# Editing a nanobody against a gamma carbonic anhydrase family protein

The target, a gamma carbonic anhydrase family protein from Desulfitibacter: MINEFRQSKPDLDHESYIAETGVAIGRVKLGFGSSIWYNAVVRGDINYITIGDHSNVQDNAVLHVGMKHPVEVGDYTSIAHGAVLHGCTIGNYCLVGMNAVVLNGALVGDNCMIGAGTVITQNMVIPVNSLVVGTPGKVVREIKPEELKEIHVFARRYEYLWRKYYSK

The starting binder, a nanobody: QVQLVESGGGLVQAGGSLRLSCAASGSTDGIKAMGWYRQAPGKQRELVAAITSNGGINYADSVKGRFTLSRDNAKNTVYLQMNSLKPEDTAVYYCNVWKKRQYWGQGTQVTVSS

Structure prediction before any mutation:
């Protein structure tokens, strides 16, 4: 479902994918090679949402904004199943784990892995190359080279999957 | 492109103070955060302090109460006032700006002697 809000219509790149039950509303930009999956909700009504290139918003994930808090997601970034992003910024080459929550004003640097179920509290700034786990989220170490490779592979696999099987 | 100009580093005795400055120029519309990271020899680069565009400020635990980050929005400049400096604060301090990607300054050396 692709709906406008106050004459703002989602701008989905012609080389992107939205699943039949995915929702994009209002001020949403989806970049080249990126995807929105089943029952995901990307609602840019009272502020904007941008998703870069080669990124994915997986099943049941929710992206929503605040009046002073847009959402921005970088390139090659995966927002895993059931994750909630509210008014935050996620860098490039990130994995936001299943059911993670990222709150208003939080900034997640490039090359970060956010563990499943982690809560990134308001206005937290997560340094580049971090592994973050827990409630509240804590940086527990620097990300390993093999973990960064997994993030790259994960994003490319989601793009391959929709190009090959779901878009036609 | 964002260009960053850092200043204010140097040598200081323990207990002393320094003020770092970082001015952003070029394509500065849409900056999300500005701040400082530091890297000591043989250690990973770590966040010192950052201020978000909506006014939230984060400090590393090791500097809370001693360092103060402030921003001049008109000049796209951040200042790091460093008080009660300790030898363990010795590092190269890098200005960092977050826009669509992160931009880094060239670094300025801060050396705190006993």
């Amino acid at each position: 479902m692709i709906n406008e809000f106050r004459q703002s219509k989602p701008d989905l790149d012609h080389e992107s994918y939205i699943a039949e039950t995915g929702v994009a509303i209002g001020r949403v930009k989806l970049g080249f090679g990126s995807s929105i999956w089943y029952n995901a909700v990307v609602r840019g009504d009272i502020n904007y949402i941008t998703i870069g290139d080669h990124s994915n918003v997986q099943d049941n994930a929710v992206l929503h904004v605040g009046m002073k808090h847009p959402v921005e997601v970088g390139d090659y970034t995966s927002i895993a199943h059931g994750a909630v992003l509210h008014g935050c910024t996620i860098g490039n080459y990130c994995l936001v784990g299943m059911n993670a929550v990222v709150l208003n004003g939080a900034l997640v640097g490039d090359n970060c892995m956010i563990g499943a179920g982690t809560v990134i509290t308001q206005n937290m700034v997560i340094p580049v190359n971090s592994l973050v786990v827990g409630t509240p989220g804590k940086v527990v170490r620097e990300i390993k080279p093999e973990e960064l490779k997994e993030i790259h592979v994960f994003a490319r696999r989601y793009e391959y999957l929709w190009r090959k099987y779901y878009s036609k | 492109q964002v260009q960053l100009v850092e200043s204010g580093g140097g040598l200081v005795q323990a207990g002393g103070s320094l003020r770092l400055s970082c001015a952003a120029s070029g394509s500065t519309d849409g900056i999300k955060a500005m701040g400082w990271y530091r890297q000591a020899p043989g250690k990973q680069r770590e966040l010192v302090a950052a201020i978000t565009s909506n006014g939230g400020i984060n400090y590393a635990d090791s500097v809370k109460g001693r360092f103060t980050l402030s921003r001049d929005n008109a000049k796209n400049t951040v200042y790091l006032q460093m008080n009660s400096l300790k030898p363990e604060d010795t590092a190269v301090y890098y200005c960092n700006v977050w826009k669509k990607r992160q931009y880094w300054g060239q670094g300025t050396q801060v050396t705190v002697s006993s």

The site spans target strand residues Y48, E72, V73 and E142 and neighbouring loops, including H69, T89–N92, L107–D110 and parts of N123–V128. Numbering is sequential along each chain rather than by an antibody scheme. Nothing here is measured: structures and outcomes alike come from computational prediction.

Each design edits the template, meaning the best binder so far. The first template is the starting nanobody, which has no reliable placement on the target.

## 1. K32V+T52S

Q: Binder K32 (CDR1) and T52 (CDR2) have no known contacts yet. What is the predicted binding verdict on K32V+T52S?

A: Unfavorable: weaker binding is predicted. One edit removes a positive charge and the other a methyl group, but with neither binder reliably placed, contacts cannot explain the loss.

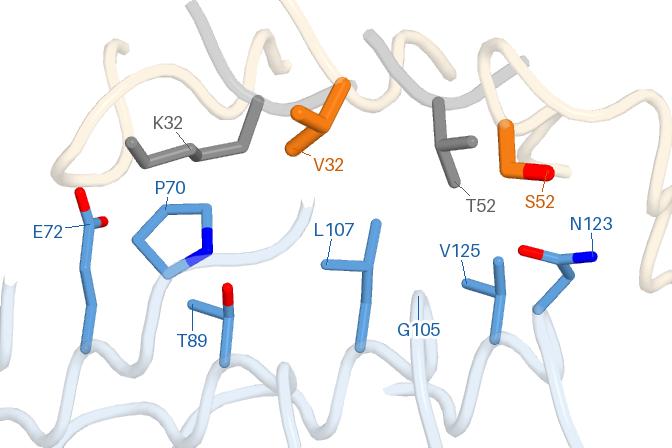
K32V+T52S near target E72, T89 and L107, with old side chains gray, new ones orange and target residues blue. These views use one predicted model apiece and draw its polar contacts as dashes; the text follows the consensus of the predictions, so the two can differ.

## 2. G56Y+K100T

Q: Binder G56 (CDR2) and K100 (CDR3) also lack defined partners. Does G56Y+K100T bring about stronger predicted binding than the template's?

A: No; modelled binding roughly matches it. Adding an aromatic ring and shortening a lysine leaves the placement uncertain, and the template stays.

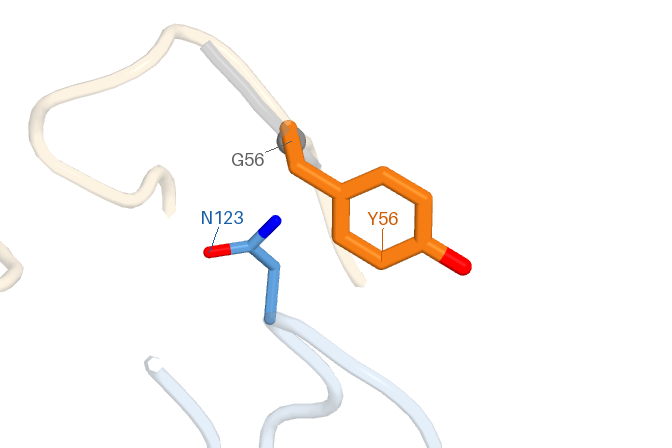
G56Y beside target N123, with the old binder laid onto the new pose.

## 3. A33P+T52V

Q: Binder A33 (CDR1), like T52, has no established contact. Is predicted binding diminished in the A33P+T52V variant?

A: Yes, diminished. Proline restricts the backbone and valine removes threonine's hydroxyl. Either might matter, but there is still no dependable interface to inspect.

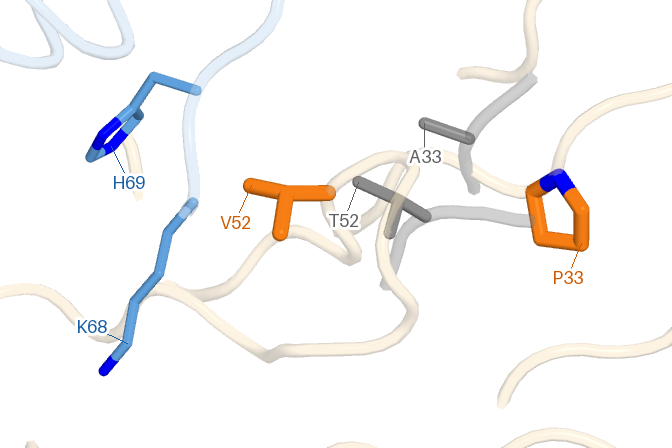
A33P+T52V near target K68 and H69, with the old binder laid onto the new pose.

## 4. G56Y+N58F

Q: Binder G56 and N58, both in CDR2, have no assigned partners. Does G56Y+N58F leave predicted binding unchanged?

A: No, it goes up, and this design becomes the template. The nanobody now settles into a defined position, with Y56 against target N123 and F58 against target V125. Broad rings plausibly give CDR2 more surface to rest on this loop. Since G56Y+K100T brought no gain, tyrosine cannot be assumed to suffice alone.

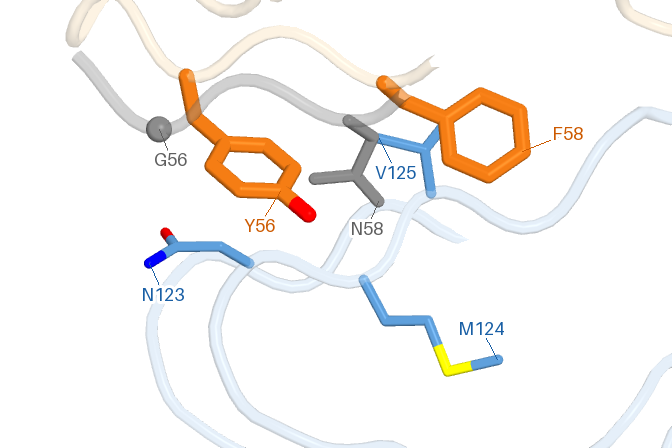
G56Y+N58F alongside target N123, M124 and V125.

## 5. N54L+Q102W

Q: Binder N54 (CDR2) hydrogen-bonds to target N123, while binder Q102 (CDR3) rests on target V128. Is N54L+Q102W expected to be affinity-enhancing or affinity-reducing?

A: Expected to be strongly reducing, and the placement becomes uncertain again. Leucine cannot make the side-chain hydrogen bonds of asparagine, and tryptophan may be too bulky beside V128. The two effects cannot be separated.

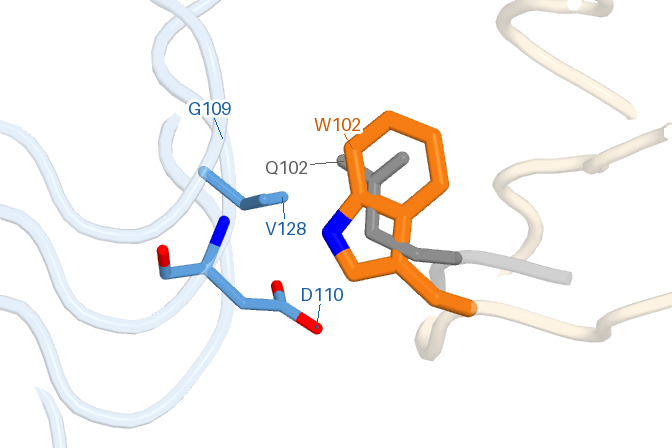
Q102W near target G109, D110 and V128.

## 6. K100T

Q: Binder K100 only grazes target N92. What is the predicted verdict on K100T alone?

A: Unfavorable: modelled binding is weaker, and the nanobody has no dependable position. So slight an original contact does little to explain the loss.

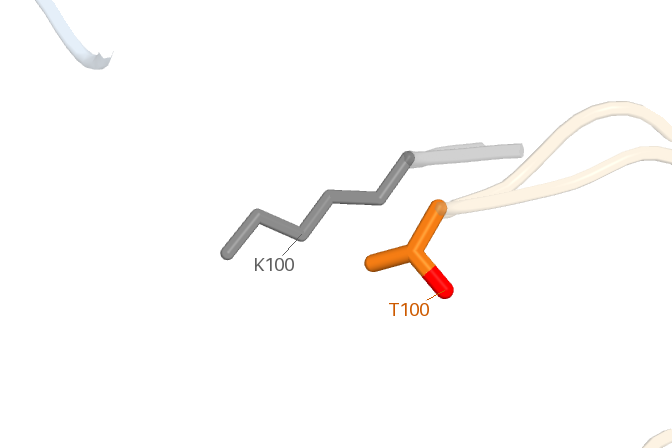
K100T, with no target residue close enough to be drawn.

## 7. K100L+Q102Y

Q: Binder K100 brushes target N92, and binder Q102 lies against target V128. Does K100L+Q102Y bring about stronger predicted binding?

A: No, it weakens, and no reliable contacts emerge. This is another loss with an aromatic ring at binder position 102, which hints at limited room there, although both designs carry a second edit.

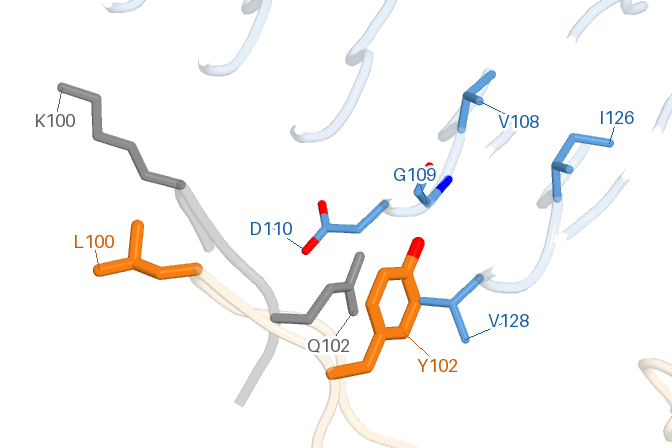
K100L+Q102Y near target V108, D110 and V128.

## 8. K32W

Q: Binder K32 forms a salt bridge with target E72 and a hydrogen bond with target Y48. Is predicted binding diminished in the K32W variant?

A: Yes, greatly, and the binder can no longer be placed with confidence. This single edit isolates position 32. Tryptophan is bulky and uncharged, so it probably cannot replace a slender lysine reaching toward a carboxylate.

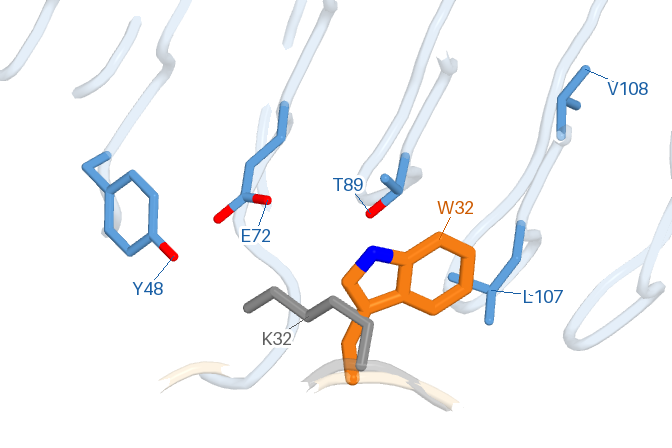
K32W among target Y48, E72 and L107, with the variant laid onto the earlier design's pose.

## 9. N54E+W98Q

Q: Binder N54 hydrogen-bonds to target N123, and binder W98 (CDR3) covers target L107 and G109. Does N54E+W98Q leave predicted binding unchanged?

A: No, it goes up, and both edits join the template. E54 lightly touches target K68 and H69, while Q98 keeps contact with L107. An acid may suit the nearby lysine, and a slimmer residue at 98 may let CDR3 sit more comfortably. Neither edit can be credited individually.

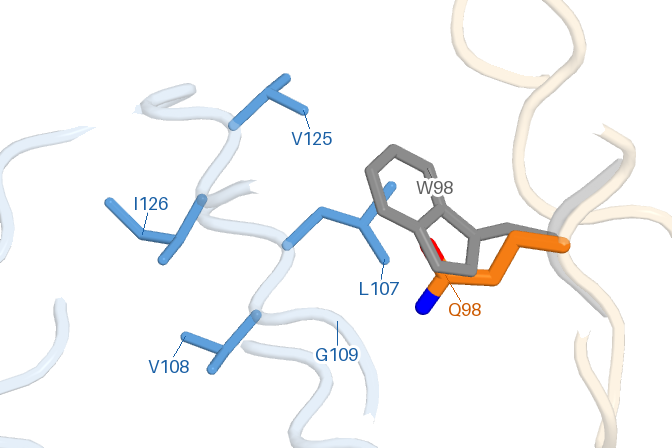
W98Q beside target L107, V108 and G109.

## 10. K100T

Q: In this template, binder K100 has a backbone hydrogen bond to target N92. Is K100T here expected to be affinity-enhancing or affinity-reducing?

A: Expected to be strongly enhancing, so it is carried forward. T100 hydrogen-bonds to target E72 and nestles against E72 and V73. Hydrogen bonds also appear from binder Y56 to target N123, from binder Q98 to the target's V108 backbone, and from the binder's Q102 backbone to target D110.

Threonine's hydroxyl and methyl suit an acid beside a valine. Yet the same edit hurts in design 6, whose template differs only by lacking N54E+W98Q. That pair presumably lets CDR3 adopt a position where threonine is useful.

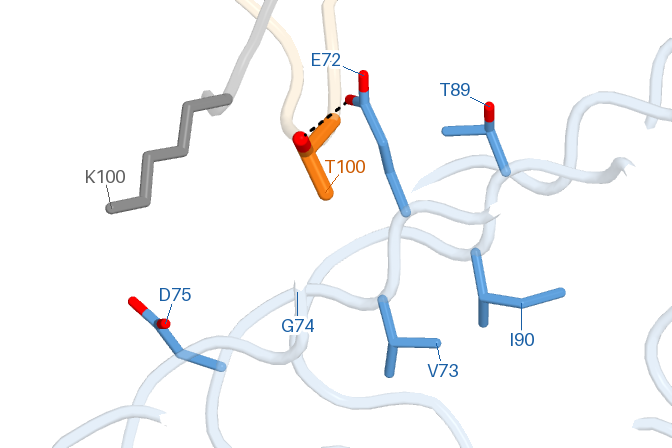
K100T near target E72, V73 and T89.

## 11. A50V+R101S

Q: Binder A50 (CDR2) has no lasting target contact, and binder R101 (CDR3) skims target N92 and D110. What is the predicted verdict on A50V+R101S?

A: Indifferent: no real change, so the template stays. V50 reaches target V125, and S101 hydrogen-bonds to N92 and D110. Losing arginine's charge near D110 may offset these additions; new contacts do not guarantee a gain.

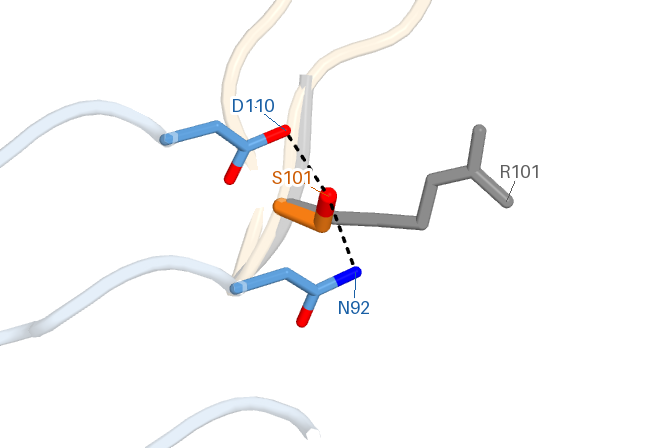
R101S beside target N92 and D110.

## 12. Y56G+Q102H

Q: Binder Y56 leans on target N123 and hydrogen-bonds to it. Binder Q102 lies against target D110 and V128, with a backbone hydrogen bond to D110. Does Y56G+Q102H bring about stronger predicted binding?

A: No, it weakens sharply, and the placement is no longer trustworthy. Glycine removes the whole tyrosine side chain, while histidine puts another ring at 102. Either or both could be responsible.

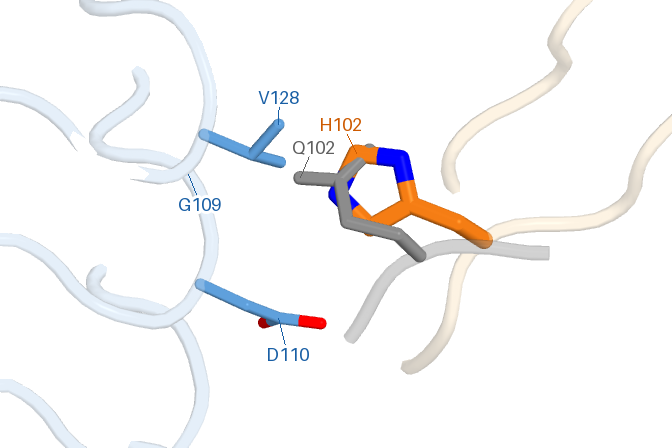
Q102H near target G109, D110 and V128.

## 13. K32E

Q: Binder K32 pairs with target E72 through a salt bridge and lies along target L107. Is predicted binding diminished in the K32E variant?

A: Yes, severely, with no reliable placement left. Reversing the charge would set two acids face to face. Together with K32W, this suggests that the site needs the positive charge that lysine supplies.

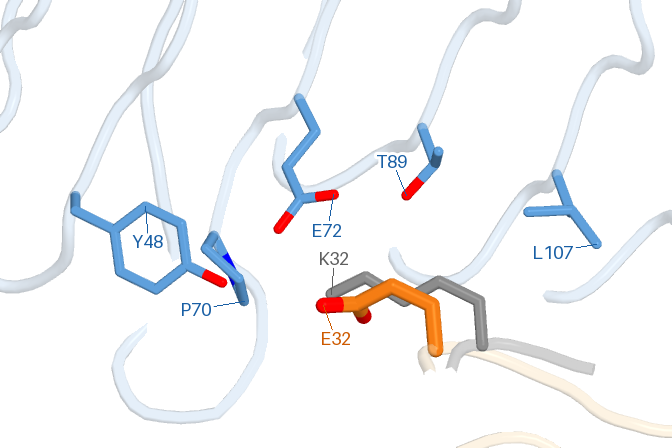
K32E among target Y48, E72 and L107.

## 14. Y56N+K99Q

Q: Binder Y56 has both packing and a hydrogen bond with target N123, while binder K99 (CDR3) just brushes target E72 and T89. Does Y56N+K99Q leave predicted binding unchanged?

A: No, it goes far down. N56 only grazes N123, and Q99 keeps the same faint contacts. Binder T100 also loses target V73, and binder Q102 loses its backbone bond to target D110. Removing the ring, or a positive charge near E72, may loosen the wider interface.

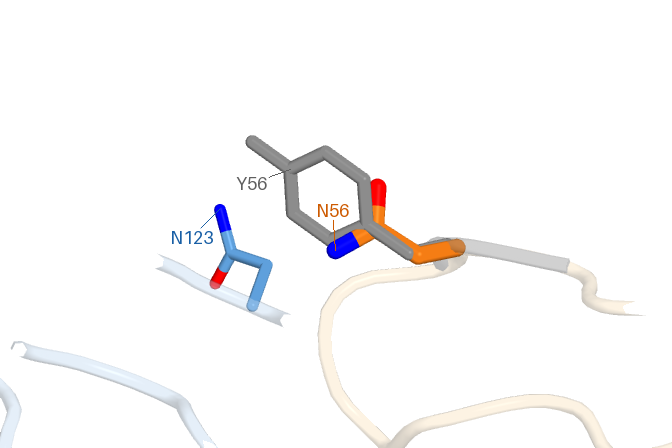
Y56N beside target N123.

## 15. Y56K+T100P

Q: Binder Y56 engages target N123, while binder T100 hydrogen-bonds to target E72 and presses against E72 and V73. Is Y56K+T100P expected to be affinity-enhancing or affinity-reducing?

A: Expected to be reducing. K56 scarcely reaches N123. P100 still rests on E72, but loses the hydrogen bond and the V73 contact. Proline has neither a hydroxyl nor a backbone NH to donate, so both edits plausibly contribute.

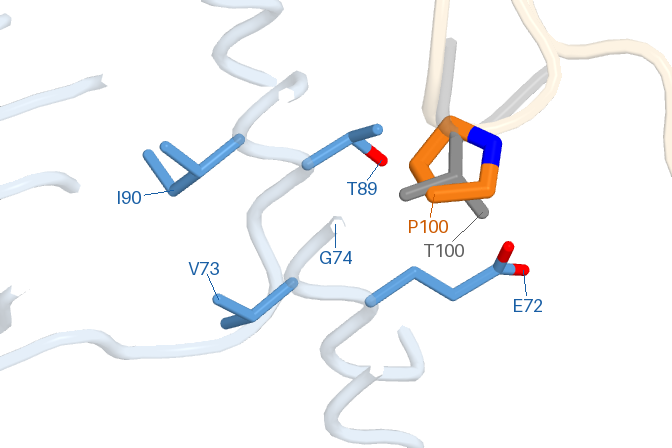
T100P near target E72, V73 and T89.

## What this target wants

The best binder is design 10, which carries N54E+G56Y+N58F+W98Q+K100T and is predicted to bind far better than the start, with a confidently modelled interface.

Its sequence: QVQLVESGGGLVQAGGSLRLSCAASGSTDGIKAMGWYRQAPGKQRELVAAITSEGYIFYADSVKGRFTLSRDNAKNTVYLQMNSLKPEDTAVYYCNVQKTRQYWGQGTQVTVSS

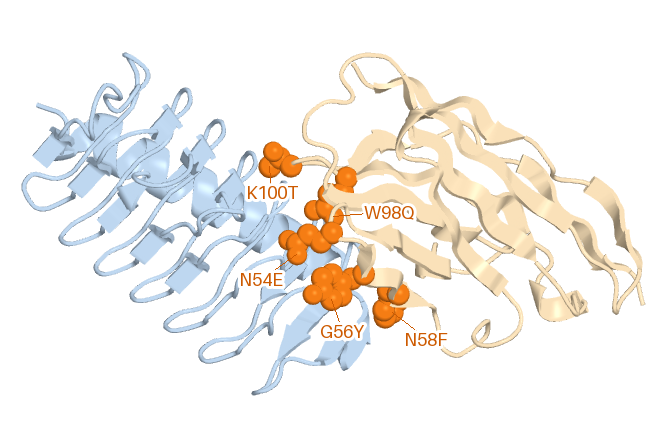
The whole final complex, with the target pale blue, the binder pale orange and side chains that differ from the start as orange spheres.

Around target E72, the predictions favor a positive charge and a small hydrogen-bond donor: lysine at binder position 32 and threonine at 100. The threonine helps only alongside binder E54 and Q98, polar residues that end up hydrogen-bonding to target H69 and the target's V108 backbone, respectively.

At target N123, they favor tyrosine at binder 56, able both to pack and to hydrogen-bond, although it is never edited alone. Binder F58 arrives with it but is not among the final interface's main contacts.

The remaining contacts are largely packing. Binder K32 and T52 lie on target L107, and binder Q102 on target D110 and V128. Binder framework residues Y37, L47 and W104 cover target P127 and V128, and binder Q44 meets target E142, though their importance is untested.

The predictions most clearly discourage an acid or a bulky ring at binder 32. With less certainty, because the edits come in pairs, they also discourage removing the ring at 56, placing proline at 100 or adding a ring at 102.